The target was a thioredoxin-like fold domain-containing protein from Bacteroidota, possibly one domain of it: MEILALSSGCSVCRATAMLIEKVAAQLDPSIKVRMVEDIQEILQYGPRSLPAVVIDGKLCQLPKANVENVRAMIEAHRAQ

The starting binder was a nanobody, numbered sequentially along its chain: QVQLVESGGGLVQAGGSLRLSCAASGFTFAFSILAWYRQAPGKEREWVAAIGHSGKDPKYADSVKGRFTISRDNAKNTVYLQMNSLKPEDTAVYYCYVIRYEAYWGQGTQVTVSA

A model of the two together, with the target as the first chain:
Amino acid sequence: MEILALSSGCSVCRATAMLIEKVAAQLDPSIKVRMVEDIQEILQYGPRSLPAVVIDGKLCQLPKANVENVRAMIEAHRAQ
Amino acid sequence: QVQLVESGGGLVQAGGSLRLSCAASGFTFAFSILAWYRQAPGKEREWVAAIGHSGKDPKYADSVKGRFTISRDNAKNTVYLQMNSLKPEDTAVYYCYVIRYEAYWGQGTQVTVSA
């Protein structure tokens, strides 16, 4: 599993990426998390807001960046 | 109320130049990704250029590299597209695009390049 945190480079985006990395490490250390700041790469996913999250190439919903929502997002993707 | 207003389009002969502007009201461009897209009649809208919040490392579609330059002026809440060495295939409606917490599109400005 690879999780991309799409970031404009702002503090909110970076804090979201750090939270995702922390929660992913607690759930499964094999989960790869990468912050993406390359604007061409970000735009190819077509996000409707930033920060945004892509898991295994698919844009995912993350309503509020907190531990419970990040955990739920990862677990929902795994159940697919 | 957020508004994006493009200007600077028009009719130009091949080899000519135009400068597009997109001014924002109702929010600031700070920490946003700014882009230009275009749509020719009967074709899908395509990405043309983008620039990040820092103004470093602008990106261009291969078809416009070396001819177009994107820039931003955050104090004026304005993004620009300098288009040089224009070709008939550059004819399209050009759209300003902003994304941060939400994505916004401008209304578009027509660029027509005659042979």

All structures and effects on binding here are a model's predictions, presumably reasonable but not measured.

The first candidate combined Ala50→Leu and Gly52→Tyr in CDR2 with Ala103→Val in CDR3, and was far inferior to the start by the score. It could not be placed reliably on the target. Ala50 had rested against the target's Ile39, with Gly52 grazing it, so larger side chains may have crowded that spot. Ala103 had held the target's Arg48, and its share of the loss was unclear.

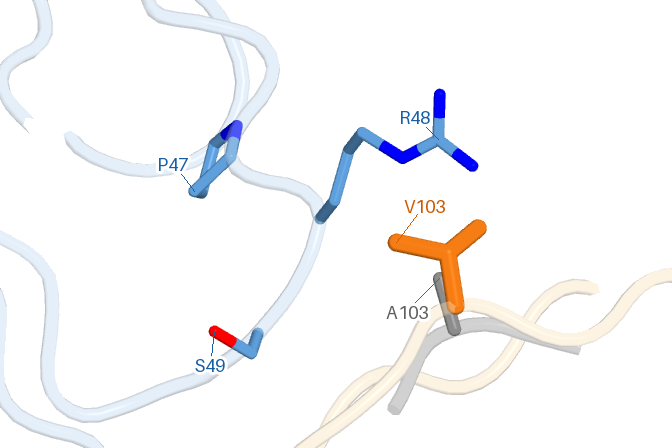
Ala103→Val, overlaid on the earlier pose near Pro47, Arg48 and Ser49, with the old side chain gray, the new one orange and target residues blue. Only one of the repeated predictions is pictured each time, with dashes for its possible hydrogen bonds; a bond that most other predictions lack is treated as absent in the text.

Lys59→Arg, alone in CDR2, was predicted to stabilize the complex. Lysine had formed a salt bridge with the target's Asp38 and lain against Ile39. Arginine kept both and also reached Gln40, probably because its broad guanidinium group offered more surface with the same charge. This became the running best.

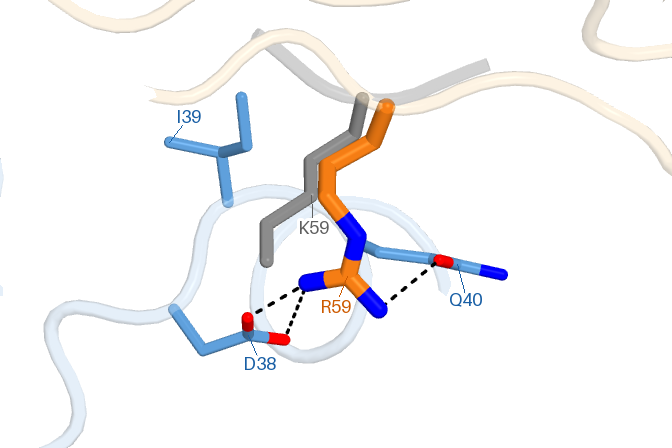
Lys59→Arg beside the target's Asp38, Ile39 and Gln40.

His53→Lys and Asp57→Gln in CDR2, together with Ala103→His, left the score essentially unchanged, and were not kept. In the running best, His53 only brushed the target's Ser8 and Gly9. Lysine settled against Gly9 but brought its positive charge near the target's Arg14, perhaps offsetting any gain. Position 57 stayed marginal, and His103 preserved the backbone hydrogen bond to the target's Arg48.

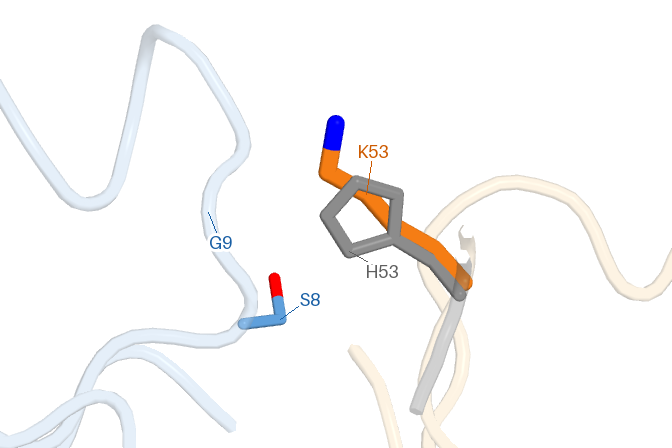
His53→Lys near the target's Ser8 and Gly9.

A candidate with His53→Lys, Arg59→Lys and the CDR3 replacement Ile99→Leu was predicted to destabilize the complex greatly. No dependable binding arrangement emerged. Ile99 had nestled against the target's loop from Pro47 to Leu50, and Arg59 had spanned its Asp38 to Gln40. Two well-connected positions changed at once, but the contacts did not explain why such conservative replacements cost so much.

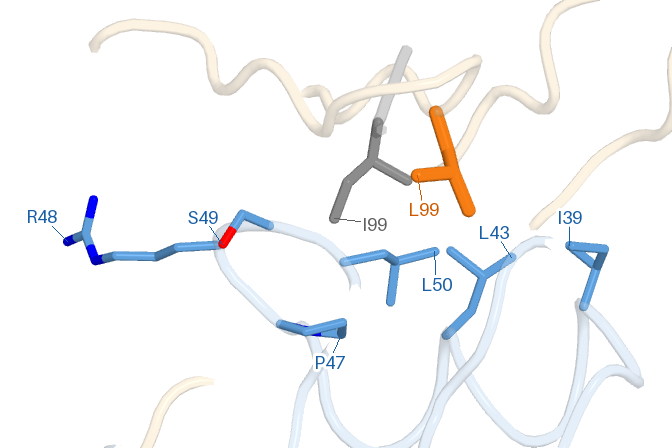
Ile99→Leu among the target's Ile39, Leu43 and Pro47 to Leu50.

With Lys56→Ser, Arg59→Lys and Arg100→Gly, the score stayed about level, and the running best stood. Position 56 had no lasting contact in either form. Lys59 kept the salt bridge to the target's Asp38 but gave up Gln40. Gly100 made the same hydrogen bond to the target's Leu50 as arginine had, since that bond joined two backbones and needed no side chain.

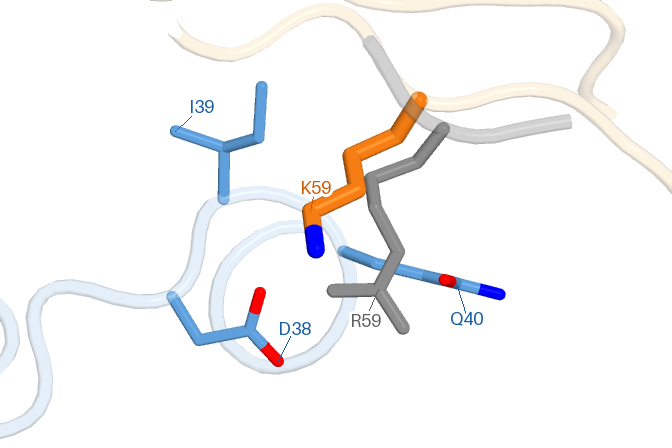
Arg59→Lys beside the target's Asp38, Ile39 and Gln40.

His53→Lys by itself was inferior to the running best. Lysine only skimmed the target's Ser8, and contacts changed elsewhere. The binder's Tyr37 and Trp47 picked up the target's Leu43, and its Tyr101 bonded to the Leu50 backbone. However, the binder's Phe31 lost its hold on Ser8 and Cys10, and its Ile33 lost Ile42. Those CDR1 losses apparently outweighed the gains.

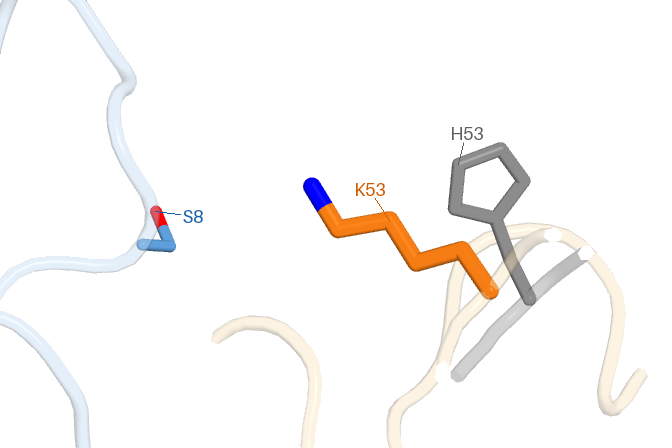
His53→Lys near the target's Ser8, with the old binder overlaid on the new pose.

The combination of Phe31→Ser in CDR1, Arg59→Leu and Tyr97→Phe in CDR3 was far inferior by the score, and left the binder's placement uncertain. It removed the ring lying on the target's Gly9 and Cys10, the charge paired with Asp38, and the hydroxyl that presumably bonded to the Pro47 backbone. Any of these losses could have mattered.

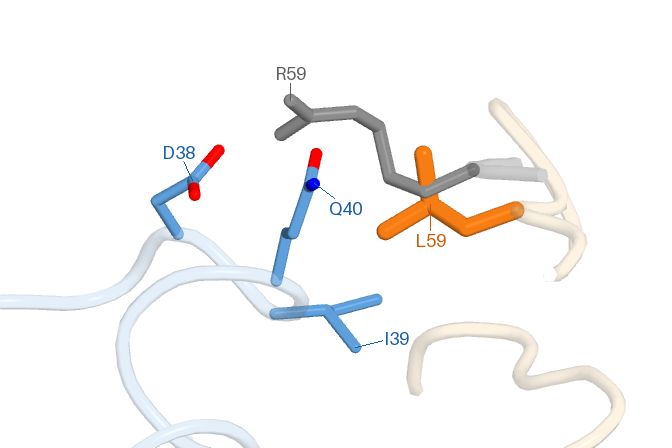
Arg59→Leu beside the target's Asp38, Ile39 and Gln40.

His53→Lys, Ile99→Leu and Arg100→Gly together proved superior by the score, and all were carried forward. Leu99 covered the target's Pro47 to Leu50 as isoleucine had, Gly100 kept the backbone bond to Leu50, and Lys53 remained peripheral. The binder's Phe31 even lost its bond to the target's Ser8, so the contacts did not explain the gain. Glycine's flexibility may have helped the loop accommodate leucine. Each replacement had already appeared in a level or inferior candidate, which suggested that context mattered.

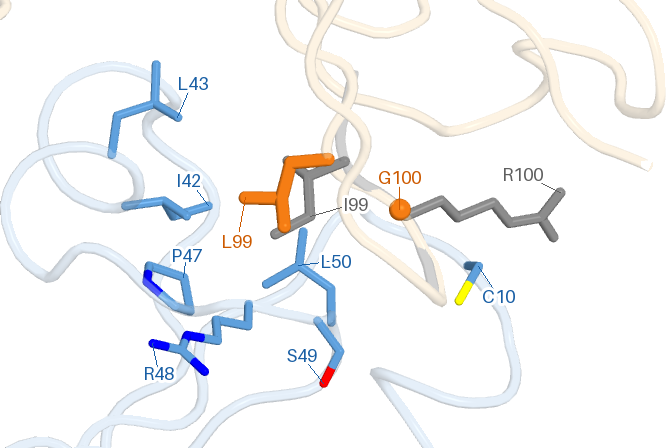
Ile99→Leu and Arg100→Gly near the target's Cys10, Ile42, Leu43 and Pro47 to Leu50.

The CDR3 replacements Tyr101→Ser, Glu102→Ala and Ala103→Ser were predicted to stabilize the complex, and gave a new running best. Positions 101 and 102 made only glancing contacts before and after. Ser103 kept alanine's contacts with the target's Arg48 and added a hydrogen bond to its backbone, as a small hydroxyl side chain can. Meanwhile the binder's Tyr97 lost its bond to the target's Pro47. The new bond was a plausible contributor, though it was not isolated here.

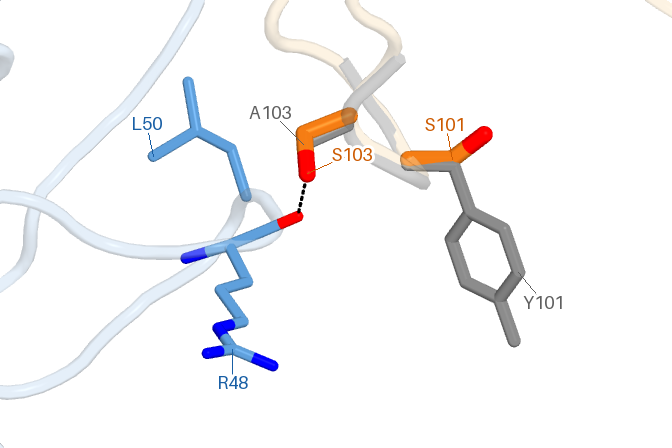
Ala103→Ser and Tyr101→Ser near the target's Arg48 and Leu50.

A large destabilization was predicted for Phe31→Ser, Tyr97→Phe and Ser103→Trp. Ser31 left the target's Gly9 and Cys10 uncovered and only grazed Ser8. Phe97 still leaned on the target's Leu43, while Trp103 kept the backbone pairing with Arg48 but lacked serine's extra bond. Losing the ring at position 31 was a likely cost.

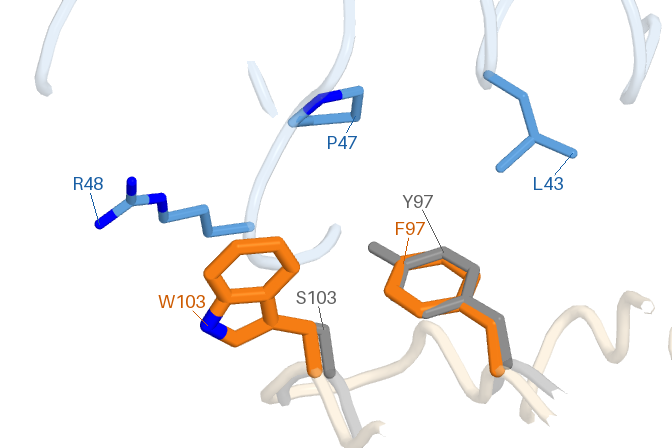
Ser103→Trp and Tyr97→Phe near the target's Leu43, Pro47 and Arg48.

The candidate carrying Phe31→Ala, Asp57→Gln and Ser103→His was inferior by the score. Alanine, like serine, did not reach the target's Gly9 and Cys10. Gln57 stayed at the fringe of Ile39, and His103 lacked the extra bond to Arg48. Those two replacements had appeared in a level candidate, so suspicion fell mainly on the missing phenylalanine.

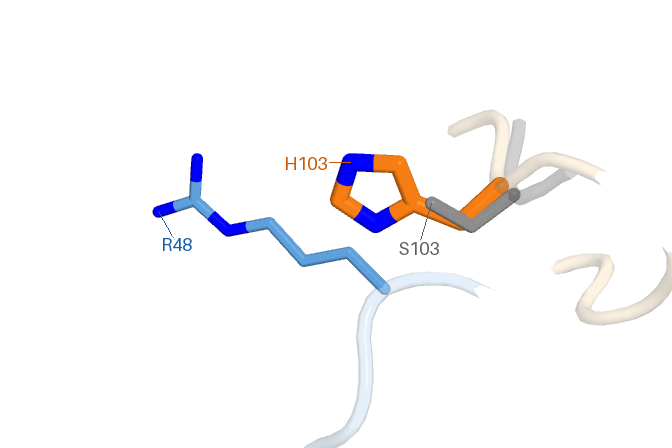
Ser103→His against the target's Arg48.

Gly52→Ser, Arg59→Gly and Leu99→Phe were predicted to destabilize the complex severely, and no trustworthy pose was found. Glycine could not replace the salt bridge to the target's Asp38, and a rigid ring may have fitted poorly where leucine had met its Pro47 to Leu50 loop. Serine also added bulk near the target's Ile39. These effects could not be separated.

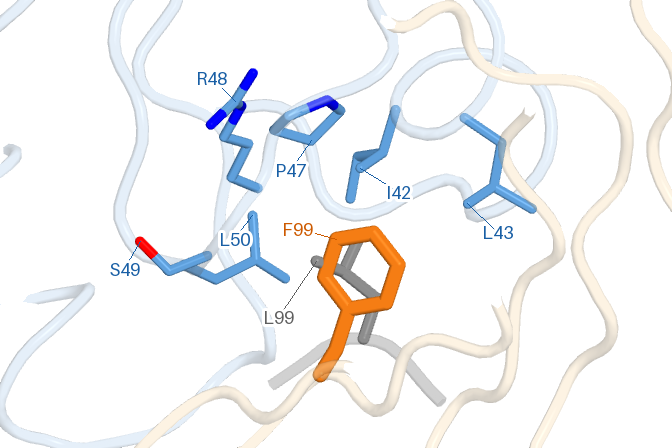
Leu99→Phe among the target's Ile42, Leu43 and Pro47 to Leu50.

Ser103→Gln alone made no real difference to the score, so serine stayed. Glutamine kept the backbone pairing and side-chain contact with the target's Arg48 but dropped the extra hydrogen bond. That bond therefore seemed dispensable, which weakened it as an explanation for the earlier gain.

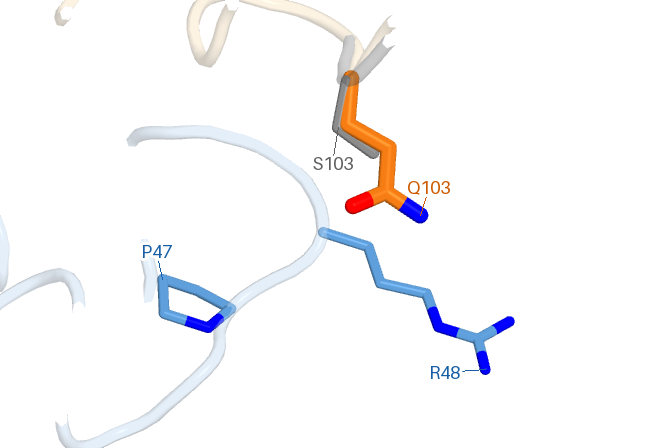
Ser103→Gln near the target's Pro47 and Arg48.

The score marked Gly52→Pro, Asp57→Asn and Tyr97→Asn as far inferior. Pro52 pressed on the target's Ile39, Asn57 drifted out of contact, and Asn97 lost tyrosine's contact with Leu43. The whole binder shifted: its Ile33 left the target's Ile42 and Leu43 for Ser8 and Glu37, and its Phe31 left Cys10. The new contacts seemed a poor exchange for covering the hydrophobic face of the target's helix.

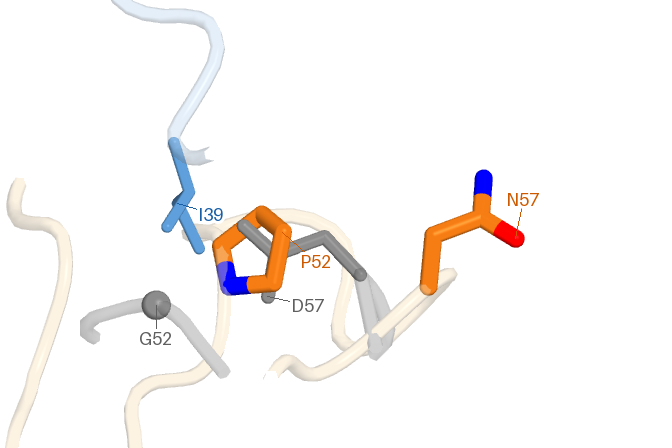
Gly52→Pro and Asp57→Asn near the target's Ile39.

Next came Gly52→His, Asp57→Arg and Ser101→Leu, which were predicted to destabilize the complex. His52 gained a hydrogen bond to the target's Ser8 backbone, while positions 57 and 101 remained marginal. The binder's Tyr97, however, lost contact with the target's Leu43. A polar bond at the edge apparently did not make up for that hydrophobic contact.

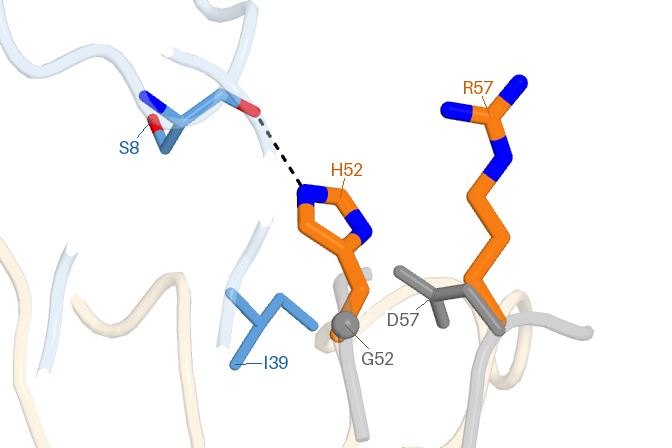
Gly52→His and Asp57→Arg near the target's Ser8 and Ile39.

The single CDR1 replacement Ala35→Leu was far inferior by the score. Alanine had scarcely reached the target's Leu43, whereas leucine made firm contact, as did the binder's framework Trp47. Yet the binder's Ile33 lost the target's Ile42 and Leu43, and its Ala50 lost Ile39. The larger side chain probably acted as a wedge, holding its neighbours off the helix.

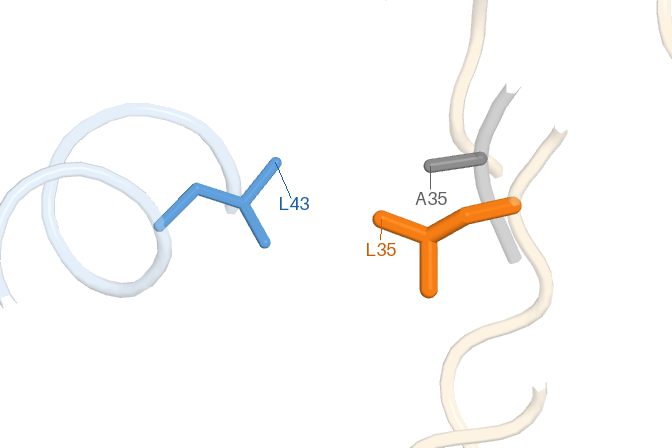
Ala35→Leu against the target's Leu43.

For Phe31→Thr, Ile33→Val and Tyr97→Ile, the prediction was a strongly destabilized complex with no settled arrangement. Ile33 had touched the target's Ile39, Ile42, Leu43 and Leu50, and valine was one carbon shorter. The rings that had covered the target's Cys10 and Leu43 went too, so the hydrophobic contact surface may have shrunk in several places at once.

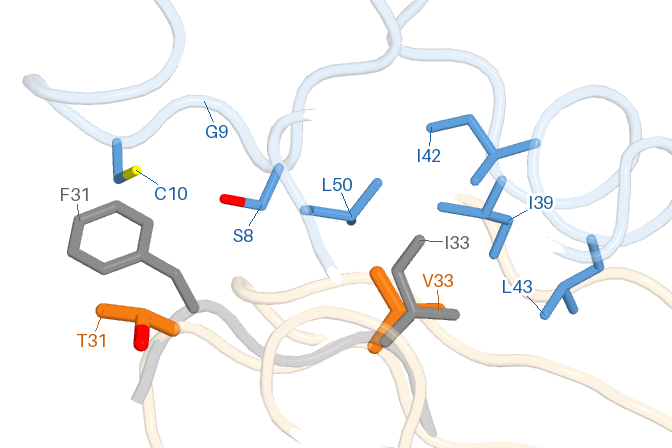
Ile33→Val and Phe31→Thr, overlaid on the earlier pose near the target's Ser8 to Cys10, Ile39, Ile42, Leu43 and Leu50.

Leu99→Tyr on its own was far inferior to the running best, and the binder could no longer be positioned with confidence. Leucine had fitted against the target's Pro47 to Leu50 loop. Tyrosine's larger, flat ring and polar tip probably did not suit that space, consistent with the earlier candidate containing Phe99.

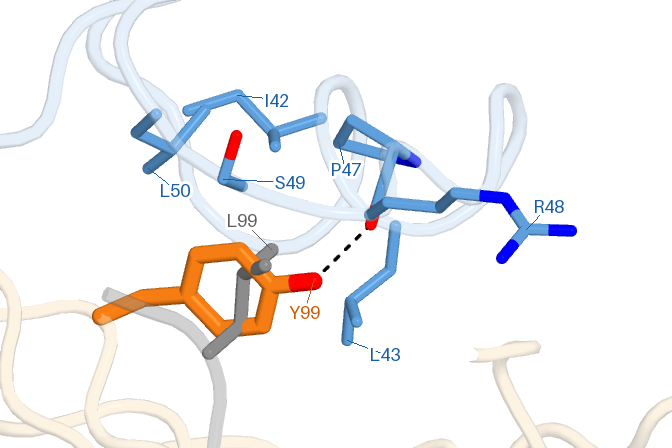
Leu99→Tyr among the target's Ile42, Leu43 and Pro47 to Leu50.

Ala50→Trp, Asp57→Trp and Leu99→Met were predicted to destabilize the complex greatly, again without a credible pose. Two large rings replaced small residues beside the target's Ile39, where crowding was plausible. Methionine also removed leucine's branched shape from the target's Pro47 to Leu50 loop, but could not be judged separately.

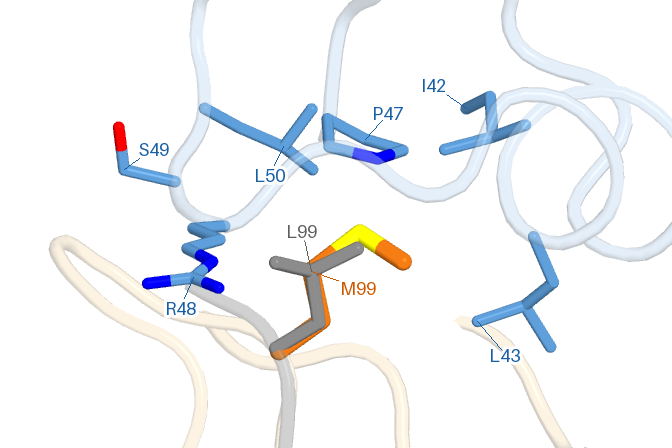
Leu99→Met, overlaid on the earlier pose near the target's Ile42, Leu43 and Pro47 to Leu50.

The best design overall carried His53→Lys, Lys59→Arg, Ile99→Leu, Arg100→Gly, Tyr101→Ser, Glu102→Ala and Ala103→Ser. It was far superior to the start by the score, with moderate confidence in its predicted interface.

Its sequence was: QVQLVESGGGLVQAGGSLRLSCAASGFTFAFSILAWYRQAPGKEREWVAAIGKSGKDPRYADSVKGRFTISRDNAKNTVYLQMNSLKPEDTAVYYCYVLGSASYWGQGTQVTVSA

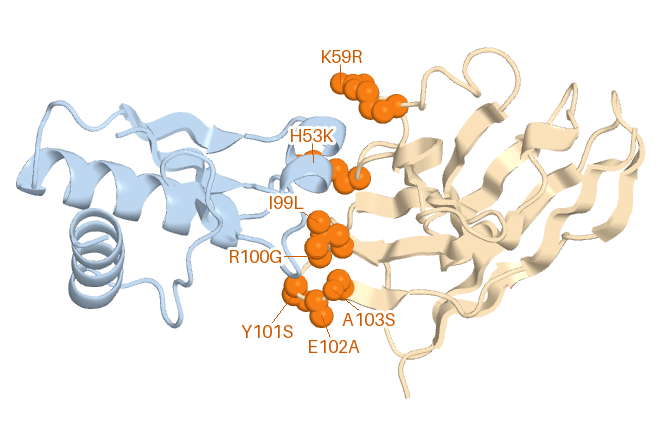
The whole final complex, with the target pale blue, the binder pale orange and side chains that differ from the start as orange spheres.

The predictions favored a close hydrophobic fit to the target's Ile39, Ile42, Leu43 and Leu50, supplied by the binder's Ile33, Ala50 and Tyr97, with Trp47 resting on the target's Gln40. At one edge, they favored the ring of the binder's Phe31 over the target's Gly9 and Cys10. At another, they favored a positive charge at binder position 59, preferably arginine, facing the target's Asp38.

Along the target's Pro47 to Leu50 loop, they favored a branched aliphatic side chain at binder position 99, with backbone hydrogen bonds from positions 100 and 103. Those bonds survived varied side chains, and the best design paired Leu99 with small residues from 100 to 103.

The predictions argued against leucine at binder position 35 and tyrosine at 99, each tested alone. Less directly, because other replacements came with them, they argued against enlarging positions 50 and 52, shrinking 31, 33 or 97, and removing the charge at 59.